The target is a toxin from the Cyanobacteriota/Melainabacteria group, possibly a single domain of a larger protein. The binder is an antibody Fv.

Target sequence: MSRLKFANTARKDLQQIHDFISEDNEVAAERVIDSLESRCRTLVDMPHVGRKRDELAPGLRSVTQGNYVILYISTASGVFIVRVLHSKMDIENIPLFDS

Starting Fv: VH: QVQLPESGPRLVKPSETLSLTCSVSGESVSNPEVYWTWIRQHPGKGLEWIGNIYYRGRASYSPSLKTRLTISIDTSKNQFYLRLNSATAADTAVYYCARRPSRLPLFSGGPYGLDVWGQGTTVTVSS VL: DIVMTQSPLSLPVTPGEPASISCRSSQSLLNISGYNFLDWYLQKPGQSPQLLIYLASNRASGVPDRFSGSGSGTYFTLKISRVEAEDVGVYYCMQSLQLPLTFGQGTKVEIK

Structure prediction before any mutation:
């Protein structure tokens, strides 16, 4: 059975996204978080839909949702969300995995 | 265990400001996963949401009270506050503070809804 | 604002028998992620409200399994499979999809 899991780094990313938006607009923050969760769940059914990002890490893939890029790995047990980053970030220069 | 005792004057004169404090214990108000909430209940009637505050953000207010209402937070005292200006008899109610988790805990299967309530404090607006 | 309408407003019950309360919303409470933002609360006599069910069907911590919630969109039901004397009080549904948060009028459950 395929499962959706989030790395600690991705959880921190989502918390920071929510925190930044909630400072001014609670409703917008909740809607952005909902849209990101929905996008992540679609990956369980279609784990290979994302663009291959092997230049960043072996087996890494990406999809977009709104202003965000979701970096994930497809595994035998499901989908593992590694990061959720703003699309304007220079992803090639950002630590992707837990430090 | 999280507790949210409310405090403040029980009697408020018409036209004066109704001021209440919620003292949070067992958790920091500086919680990015929580909206700190005020609810009231008029005598013999149902529940009415008054507003929320996020510890770093602006408060959200019920449209019916917005012009008279200020909700604020003091992270150093671990408290949040309700101020309702120009009180009338229609503001007589039991006032509750409550905790409302954000949607973030849903990623980890956490709870949602108004999951912790204070015991309530009765405020009467009368001459 | 989303209007929440409960039925019945008064529900006399016999201990040991099932009870059911319905809640309708003026707009769908189903979000893009598939959650229904409908919660149920019980206010026992002389007490603060307590959360029973969140997101239509999830029991809050410590809530007995005789309480169950169901429904989607605009119509929701709270069921008590076998009513006990401690279950008396006023039950409220609340939508948490958008601000302002809004409650139903309440359903008073009493022993016959």
């Amino acid at each position: 059975m395929s499962r959706l899991k989030f790395a600690n780094t991705a959880r921190k990313d989502l918390q920071q996204i929510h925190d930044f938006i909630s400072e001014d607009n609670e409703v917008a923050a909740e809607r952005v978080i909902d849209s990101l969760e929905s996008r992540c769940r679609t990956l369980v059914d279609m784990p290979h839909v994302g663009r291959k990002r092997d230049e960043l890490a072996p087996g890494l893939r990406s999809v977009t949702q709104g202003n965000y890029v979701i970096l994930y790995i497809s595994t035998a047990s499901g989908v593992f969300i590694v990061r959720v980053l703003h699309s304007k970030m220079d992803i090639e220069n950002i630590p992707l995995f837990d430090s | 265990q999280v507790q949210l005792p409310e405090s403040g004057p029980r009697l408020v004169k018409p036209s004066e400001t109704l001021s209440l404090t919620c003292s949070v214990s067992g958790e920091s108000v500086s919680n990015p996963e929580v909206y700190w909430t005020w609810i009231r209940q008029h005598p013999g009637k149902g529940l009415e949401w008054i507003g929320n505050i996020y510890y770093r953000g602006r408060a959200s207010y019920s449209p019916s009270l917005k012009t008279r209402l200020t909700i604020s937070i003091d992270t150093s005292k671990n408290q949040f506050y309700l101020r309702l200006n120009s009180a009338t008899a229609a503001d007589t109610a039991v006032y509750y503070c409550a905790r409302r988790p954000s949607r973030l805990p849903l990623f980890s299967g956490g709870p949602y809804g108004l999951d912790v309530w204070g015991q309530g404090t009765t405020v009467t607006v009368s001459s | 604002d989303i209007v929440m309408t409960q039925s019945p407003l008064s529900l006399p019950v016999t201990p040991g028998e099932p009870a059911s309360i319905s809640c309708r919303s003026s707009q769908s409470l189903l979000n893009i992620s598939g959650y229904n933002f409908l919660d149920w609360y019980l206010q026992k006599p002389g007490q603060s409200p307590q959360l029973l069910i969140y997101l239509a069907s999830n029991r809050a911590s410590g809530v007995p399994d005789r309480f169950s919630g169901s429904g989607s969109g605009t119509y929701f039901t709270l069921k008590i499979s076998r009513v006990e004397a401690e279950d008396v009080g006023v039950y409220y549904c609340m939508q948490s999809l958008q601000l302002p948060l809004t409650f139903g009028q309440g359903t008073k459950v009493e022993i016959k």

The site is a helical surface running from R11 to R41. It is rich in acidic residues, including D19, E23, E26, E30, D34 and E37, with hydrophobic L14, V27 and I33 among them. Antibody residues are marked VH or VL, and residues with no chain label belong to the target. Numbering is sequential along each chain and follows no antibody scheme.

Every structure here, and every gain, loss or neutral result, is a computational estimate, not a measurement. Each candidate is built on the best design so far, called the parent, and compared with it.

## Candidate 1: VL I32V

VL I32, in CDR-L1, rests against D34 and S38. For the VL I32V variant, the predicted strength of binding persists. Valine reaches the same residues, which suggests that isoleucine's extra carbon contributes little. The starting design remains the parent.

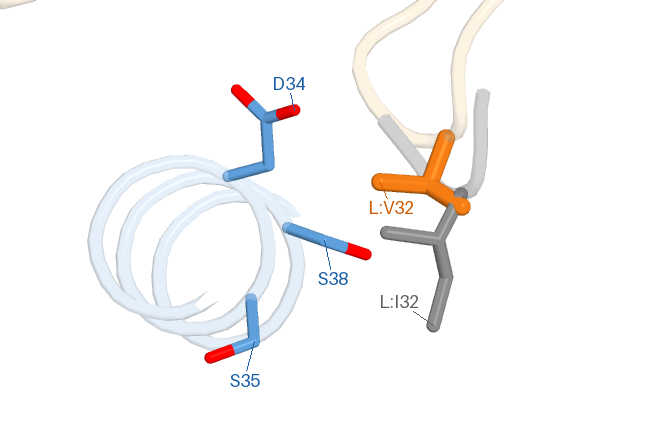
VL I32V beside D34, S35 and S38, with the old side chain in gray, the new one in orange and target residues in blue. Here and below, any dashes link polar atoms that lie close in one sampled model; some don't hold up in repeat predictions, and the text doesn't count them.

## Candidate 2: VH R56H

VH R56, in CDR-H2, lies against D19 and forms salt bridges with D19 and E23. Predicted affinity for the target after VH R56H: improved.

Histidine gives up the salt bridges but sits against D19, S22 and E23, and hydrogen-bonds to S22. Nearby, VH Y35 and VH Y54 settle against H18, the latter adding a hydrogen bond. VH Y35 loses its bond to S22, and VH R58 its backbone bond to E23. A compact, well-seated ring may be worth more here than a long, flexible cation. The mutation is carried forward.

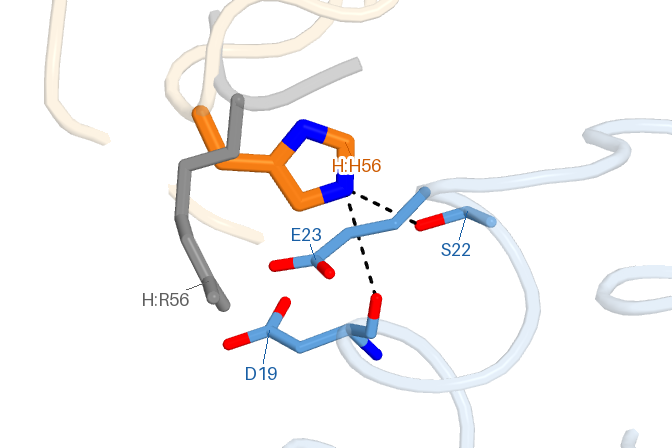
VH R56H with target D19, S22 and E23.

## Candidate 3: VH F107Y

VH F107, in CDR-H3, touches hydrophobic F6, L14 and I33, along with E37. Think of VH F107Y as a large predicted downgrade to binding. The complex cannot be modelled reliably, so there are no new contacts to read. The added hydroxyl may be hard to accommodate with the loop as it stands. The parent is kept.

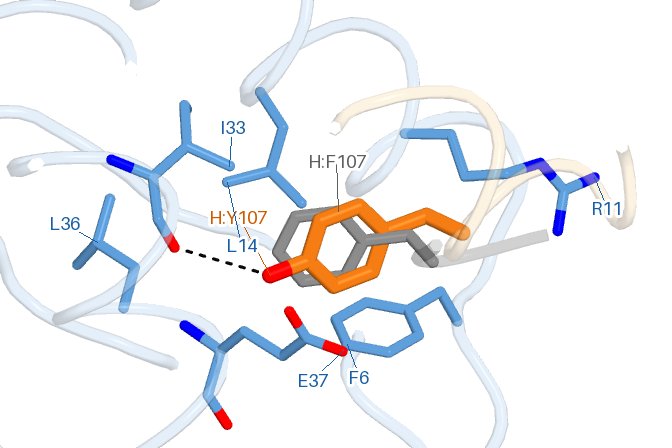
VH F107Y with target F6, R11, L14, I33, L36 and E37.

## Candidate 4: VH R58P + VH L106V + VH S108A

VH R58, in CDR-H2, contacts E23 and D24 and hydrogen-bonds to the D24 backbone. In CDR-H3, VH L106 only grazes E37, and VH S108 brushes R11. With these mutations, predicted binding weakens sharply, and no dependable binding mode emerges. Proline removes a positive charge near acidic residues and constrains the backbone, but either CDR-H3 change could also be responsible. All three are dropped.

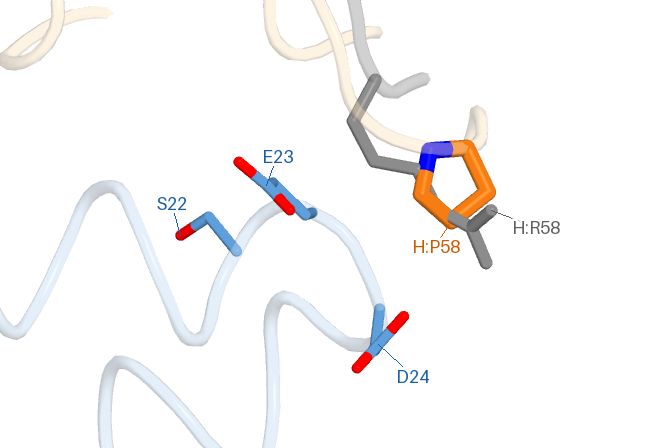
VH R58P with target S22, E23 and D24.

## Candidate 5: VH Y35I + VH S102T + VH R103Q

VH Y35, in CDR-H1, hydrogen-bonds to H18 and E30 and also touches E26. In CDR-H3, VH S102 is in marginal contact with H18 and E30. VH R103 lies across E30, I33 and D34, with salt bridges to E30 and D34 and a backbone hydrogen bond to E30.

For this variant, the predicted strength of binding shrinks greatly, and the Fv's placement is uncertain. Isoleucine lacks the hydroxyl and glutamine lacks the charge, so the network around E30 probably suffers, though no single mutation can be blamed. The parent stands.

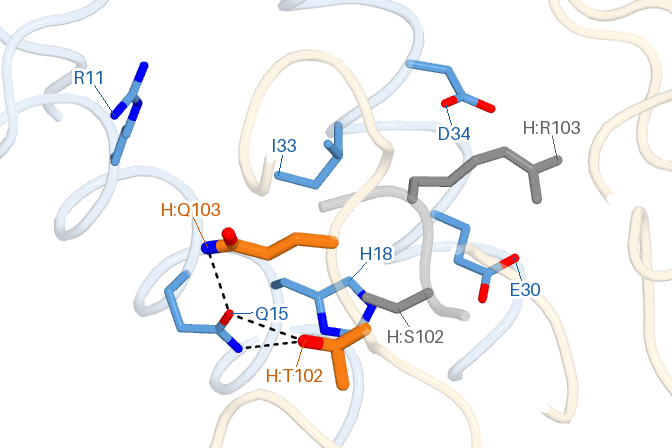
VH R103Q and VH S102T with target R11, Q15, H18, E30, I33 and D34.

## Candidate 6: VL I32V

This mutation returns, now alongside VH H56, with VL I32 still against D34 and S38. Predicted affinity after VL I32V: essentially unchanged. Valine keeps those contacts and adds a backbone hydrogen bond to S38, with no evident benefit. Isoleucine stays.

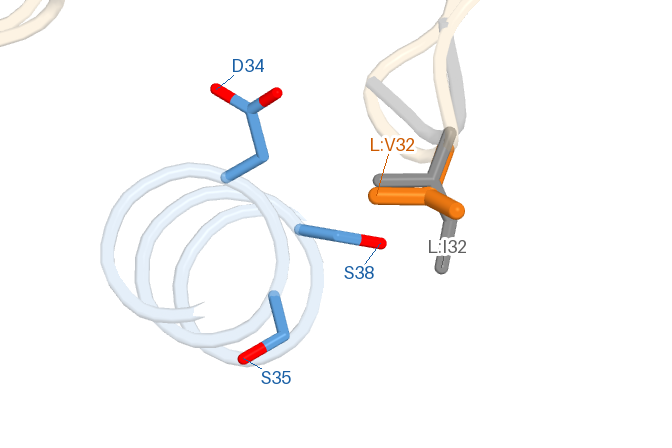
VL I32V with target D34, S35 and S38.

## Candidate 7: VH Y55H + VH R103H + VL I32T

VH Y55, in CDR-H2, touches and hydrogen-bonds to D19. VH R103 bridges E30 and D34, and VL I32 meets D34 and S38. Think of this combination as a major downgrade to predicted binding. It yields no trustworthy complex. Histidine is shorter than arginine and mostly uncharged, so it is unlikely to preserve the salt bridges of VH R103, although the other mutations may contribute. None is retained.

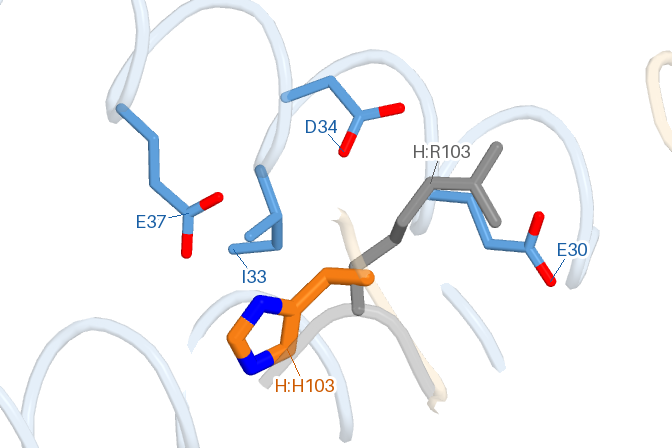
VH R103H with target E30, I33, D34 and E37.

## Candidate 8: VH Y55F + VH S60Y + VL L99I

VH Y55 hydrogen-bonds to D19, and VH S60, also in CDR-H2, to E26. VL L99, in CDR-L3, leans on V27. With these mutations, predicted binding weakens severely, leaving no credible docked arrangement. Phenylalanine cannot make the bond to D19, tyrosine may crowd E26, and isoleucine changes the shape presented to V27. These possibilities cannot be separated, and the parent is unchanged.

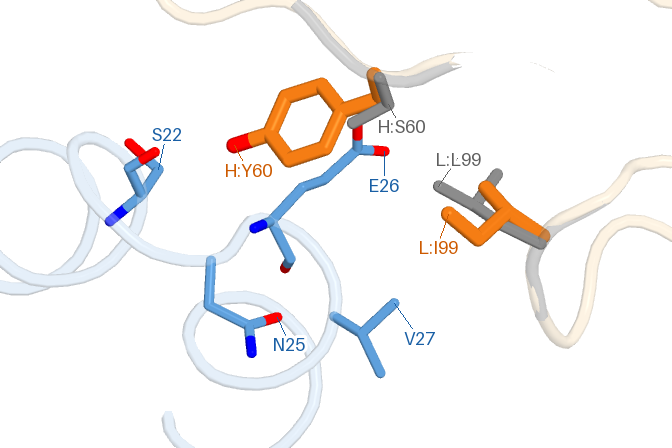
VH S60Y and VL L99I, laid onto the parent's pose, with target S22, N25, E26 and V27.

## Candidate 9: VL S33A

VL S33, in CDR-L1, hydrogen-bonds to E37 and to the backbone of D34. For the VL S33A variant, the predicted strength of binding grows. Alanine loses those bonds and simply rests against E37. The serine's bonds may not have repaid the cost of stripping water from its hydroxyl, though the contacts alone do not explain the gain. This candidate becomes the parent.

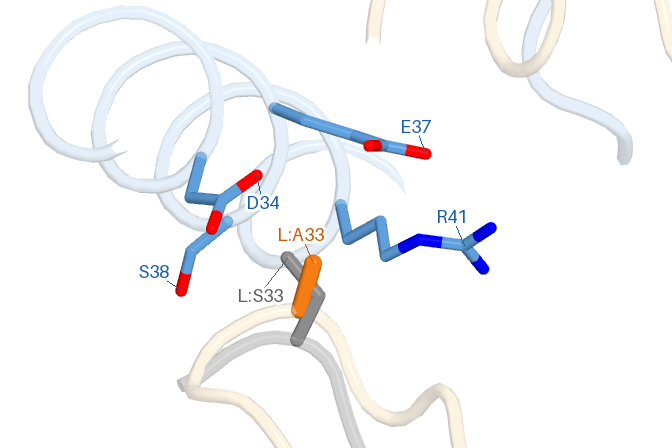
VL S33A with target D34, E37, S38 and R41.

## Candidate 10: VH F107Y

Tyrosine is tried again, now with VL A33 in place. The parent's VH F107 still touches F6, L14, I33 and E37. Predicted affinity after VH F107Y: greatly reduced.

This time the contacts can be read. Tyrosine leaves F6 and L14, lies against I33, D34 and E37, and hydrogen-bonds to D34. That trade appears unfavorable in this parent, but it need not be the whole explanation. The mutation is dropped.

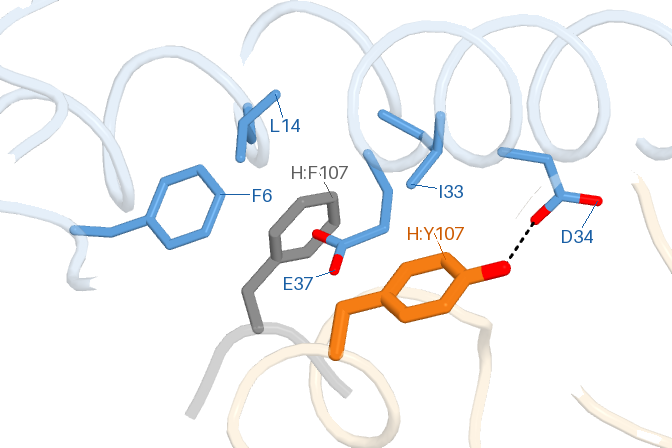
VH F107Y with target F6, L14, I33, D34 and E37.

## Candidate 11: VH R58D

VH R58 lies against E23 and hydrogen-bonds to the D24 backbone. Think of VH R58D as a steep downgrade to predicted binding. No reliable complex is obtained. Charge repulsion is the likely reason, since aspartate would face the acidic E23 and D24. The parent keeps its arginine.

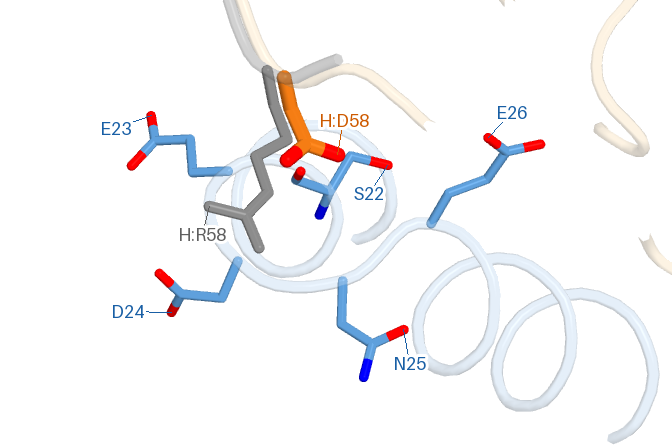
VH R58D with target S22, E23, D24, N25 and E26.

## Candidate 12: VL I32V

In the current parent, VL I32 contacts D34 and S38 and makes a backbone hydrogen bond to S38. With VL I32V, predicted binding holds steady. Valine preserves all of this, and VL L99 picks up a contact with E26. The two branched side chains appear interchangeable here, and the parent stands.

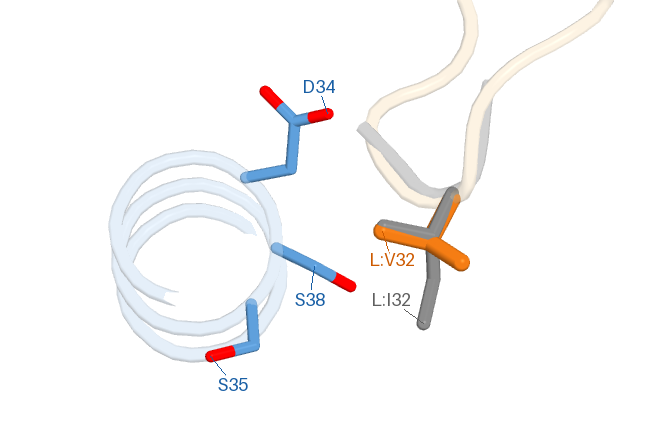
VL I32V with target D34, S35 and S38.

## Candidate 13: VH Y54R

VH Y54, in CDR-H2, sits against H18 and S22 and hydrogen-bonds to H18 and D19. For the VH Y54R variant, the predicted strength of binding shrinks drastically, and the binding mode becomes uncertain. Arginine could in principle pair with D19, but it probably cannot replace the fit of a rigid ring and its hydroxyl against the helix. Tyrosine stays.

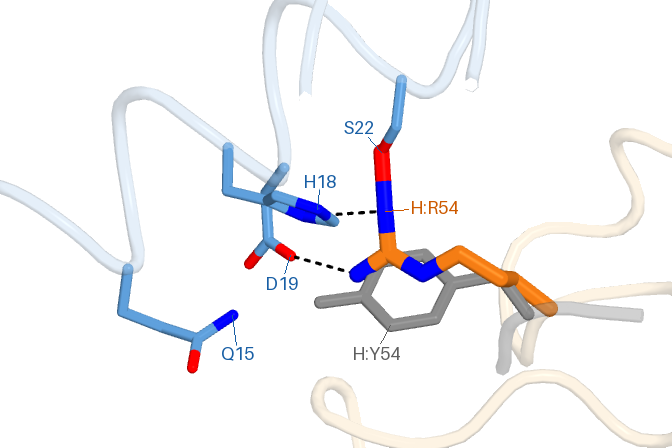
VH Y54R with target Q15, H18, D19 and S22.

## Candidate 14: VH F107L

The ring of VH F107 meets F6, L14, I33 and E37. Predicted affinity after VH F107L: greatly improved.

Leucine touches only F6 and E37, but its neighbors adjust. VH L104 reaches I33, VH R103 shifts a salt bridge from E30 to E37, and VH Y54 gains a hydrogen bond to Q15. VL Y35 loses its bond to R41. The smaller side chain may let CDR-H3 seat more comfortably, with VH L104 taking over the contact with I33. This candidate is the new parent.

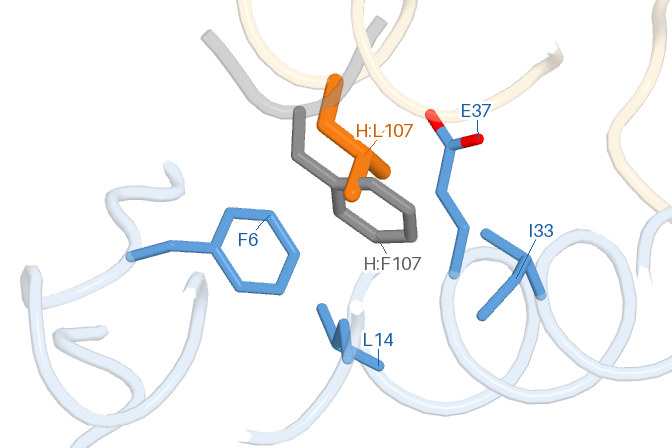
VH F107L with target F6, L14, I33 and E37.

## Candidate 15: VH E33A

VH E33, in CDR-H1, makes only glancing contact with Q15. Think of VH E33A as a neutral mutation for predicted binding. Alanine has no persistent contact with the target, consistent with a peripheral position. The mutation is not carried forward.

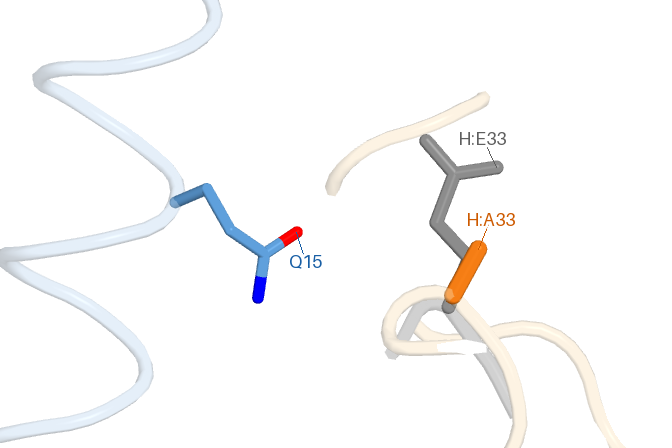
VH E33A with target Q15.

## Candidate 16: VH P32R + VH Y35I + VH R103Y

VH P32, in CDR-H1, rests on Q15. VH Y35 hydrogen-bonds to H18 and E30, while VH R103 lies along E30, I33 and D34 and forms salt bridges with D34 and E37. With these mutations, predicted binding weakens heavily, and no convincing complex forms. As in candidate 5, the tyrosine's hydrogen bonds and the arginine's charge are removed together, which is a plausible cause. Losing the proline may also reshape CDR-H1. The parent is kept.

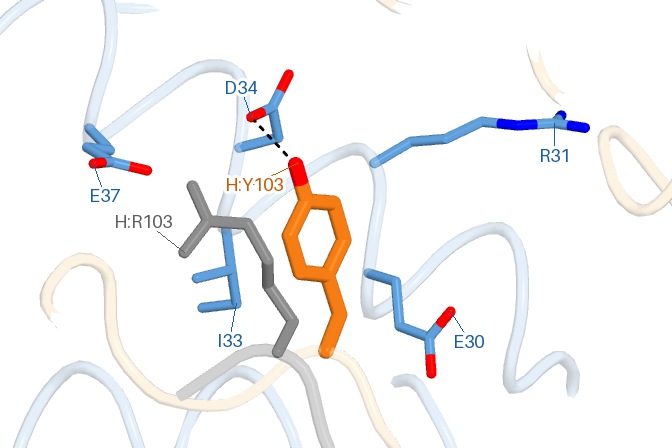
VH R103Y with target E30, R31, I33, D34 and E37.

## Candidate 17: VH R58K + VH P105A + VH L107Y

VH R58 touches E23, VH P105 in CDR-H3 has no lasting target contact, and VH L107 meets F6 and E37. For this variant, the predicted strength of binding grows, and all three mutations are kept.

Lysine retains the positive charge and lies against E23 and D24, while alanine stays clear of the target. Tyrosine contacts I33, D34 and E37 and hydrogen-bonds to D34. VH R103 moves its salt bridge from E37 back to E30, VH H56 regains D19, and VL Y35 bonds to R41 again. VH Y54 loses its bond to Q15, and VL A33 a contact with D34.

The tyrosine has the same partners as in candidate 10, so its contacts cannot explain the opposite outcome. Removing the nearby proline may let the loop accommodate it, but no candidate isolates that effect or the lysine's share.

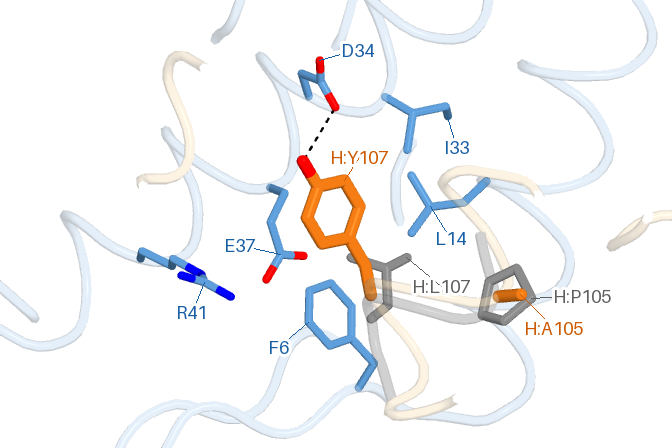
VH L107Y and VH P105A with target F6, L14, I33, D34, E37 and R41.

## The final design

Candidate 17 is the best overall, with a confidently modelled interface and predicted binding far better than at the start. Relative to the starting Fv, it carries VH R56H + VH R58K + VH P105A + VH F107Y + VL S33A.

Final Fv: VH: QVQLPESGPRLVKPSETLSLTCSVSGESVSNPEVYWTWIRQHPGKGLEWIGNIYYHGKASYSPSLKTRLTISIDTSKNQFYLRLNSATAADTAVYYCARRPSRLALYSGGPYGLDVWGQGTTVTVSS VL: DIVMTQSPLSLPVTPGEPASISCRSSQSLLNIAGYNFLDWYLQKPGQSPQLLIYLASNRASGVPDRFSGSGSGTYFTLKISRVEAEDVGVYYCMQSLQLPLTFGQGTKVEIK

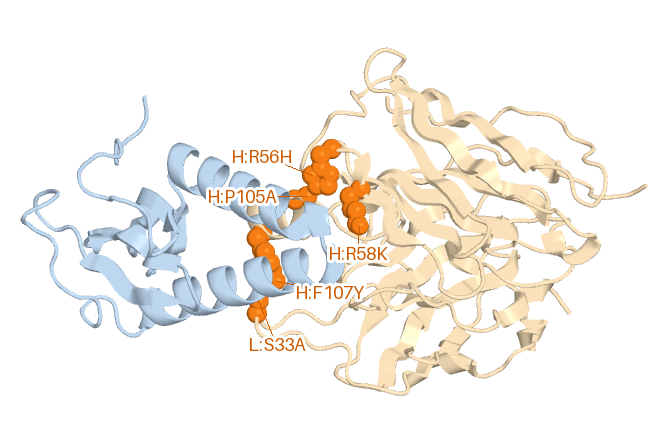
The whole final complex, with the target in pale blue, the Fv in pale orange and side chains that differ from the start as orange spheres.

## What this target wants

The predictions favor rings that can hydrogen-bond along H18, D19 and S22: VH Y35, VH Y54, VH Y55 and VH H56. They favor positive charge at particular acidic sites, with VH R103 at E30 and D34, and arginine or lysine at VH 58 beside E23 and D24. The evidence for VH Y35, VH Y55 and VH R103 comes only from combined mutations. E26 is held by VH R100, VH N52 and VH S60, while VH L104 covers L14 and I33, although none of these is tested alone.

In CDR-L1, the predictions favor alanine over serine at VL 33 and accept isoleucine or valine at VL 32. VH 107 depends on context: leucine is the clearest single gain, whereas tyrosine fares well only alongside VH K58 and VH A105.

The models argue against aspartate at VH 58, arginine at VH 54, and removing VH Y35 and VH R103 together. Although the site is acidic, positive charge is not favored everywhere, and a side chain that fits well can do better than one offering a salt bridge or hydrogen bond.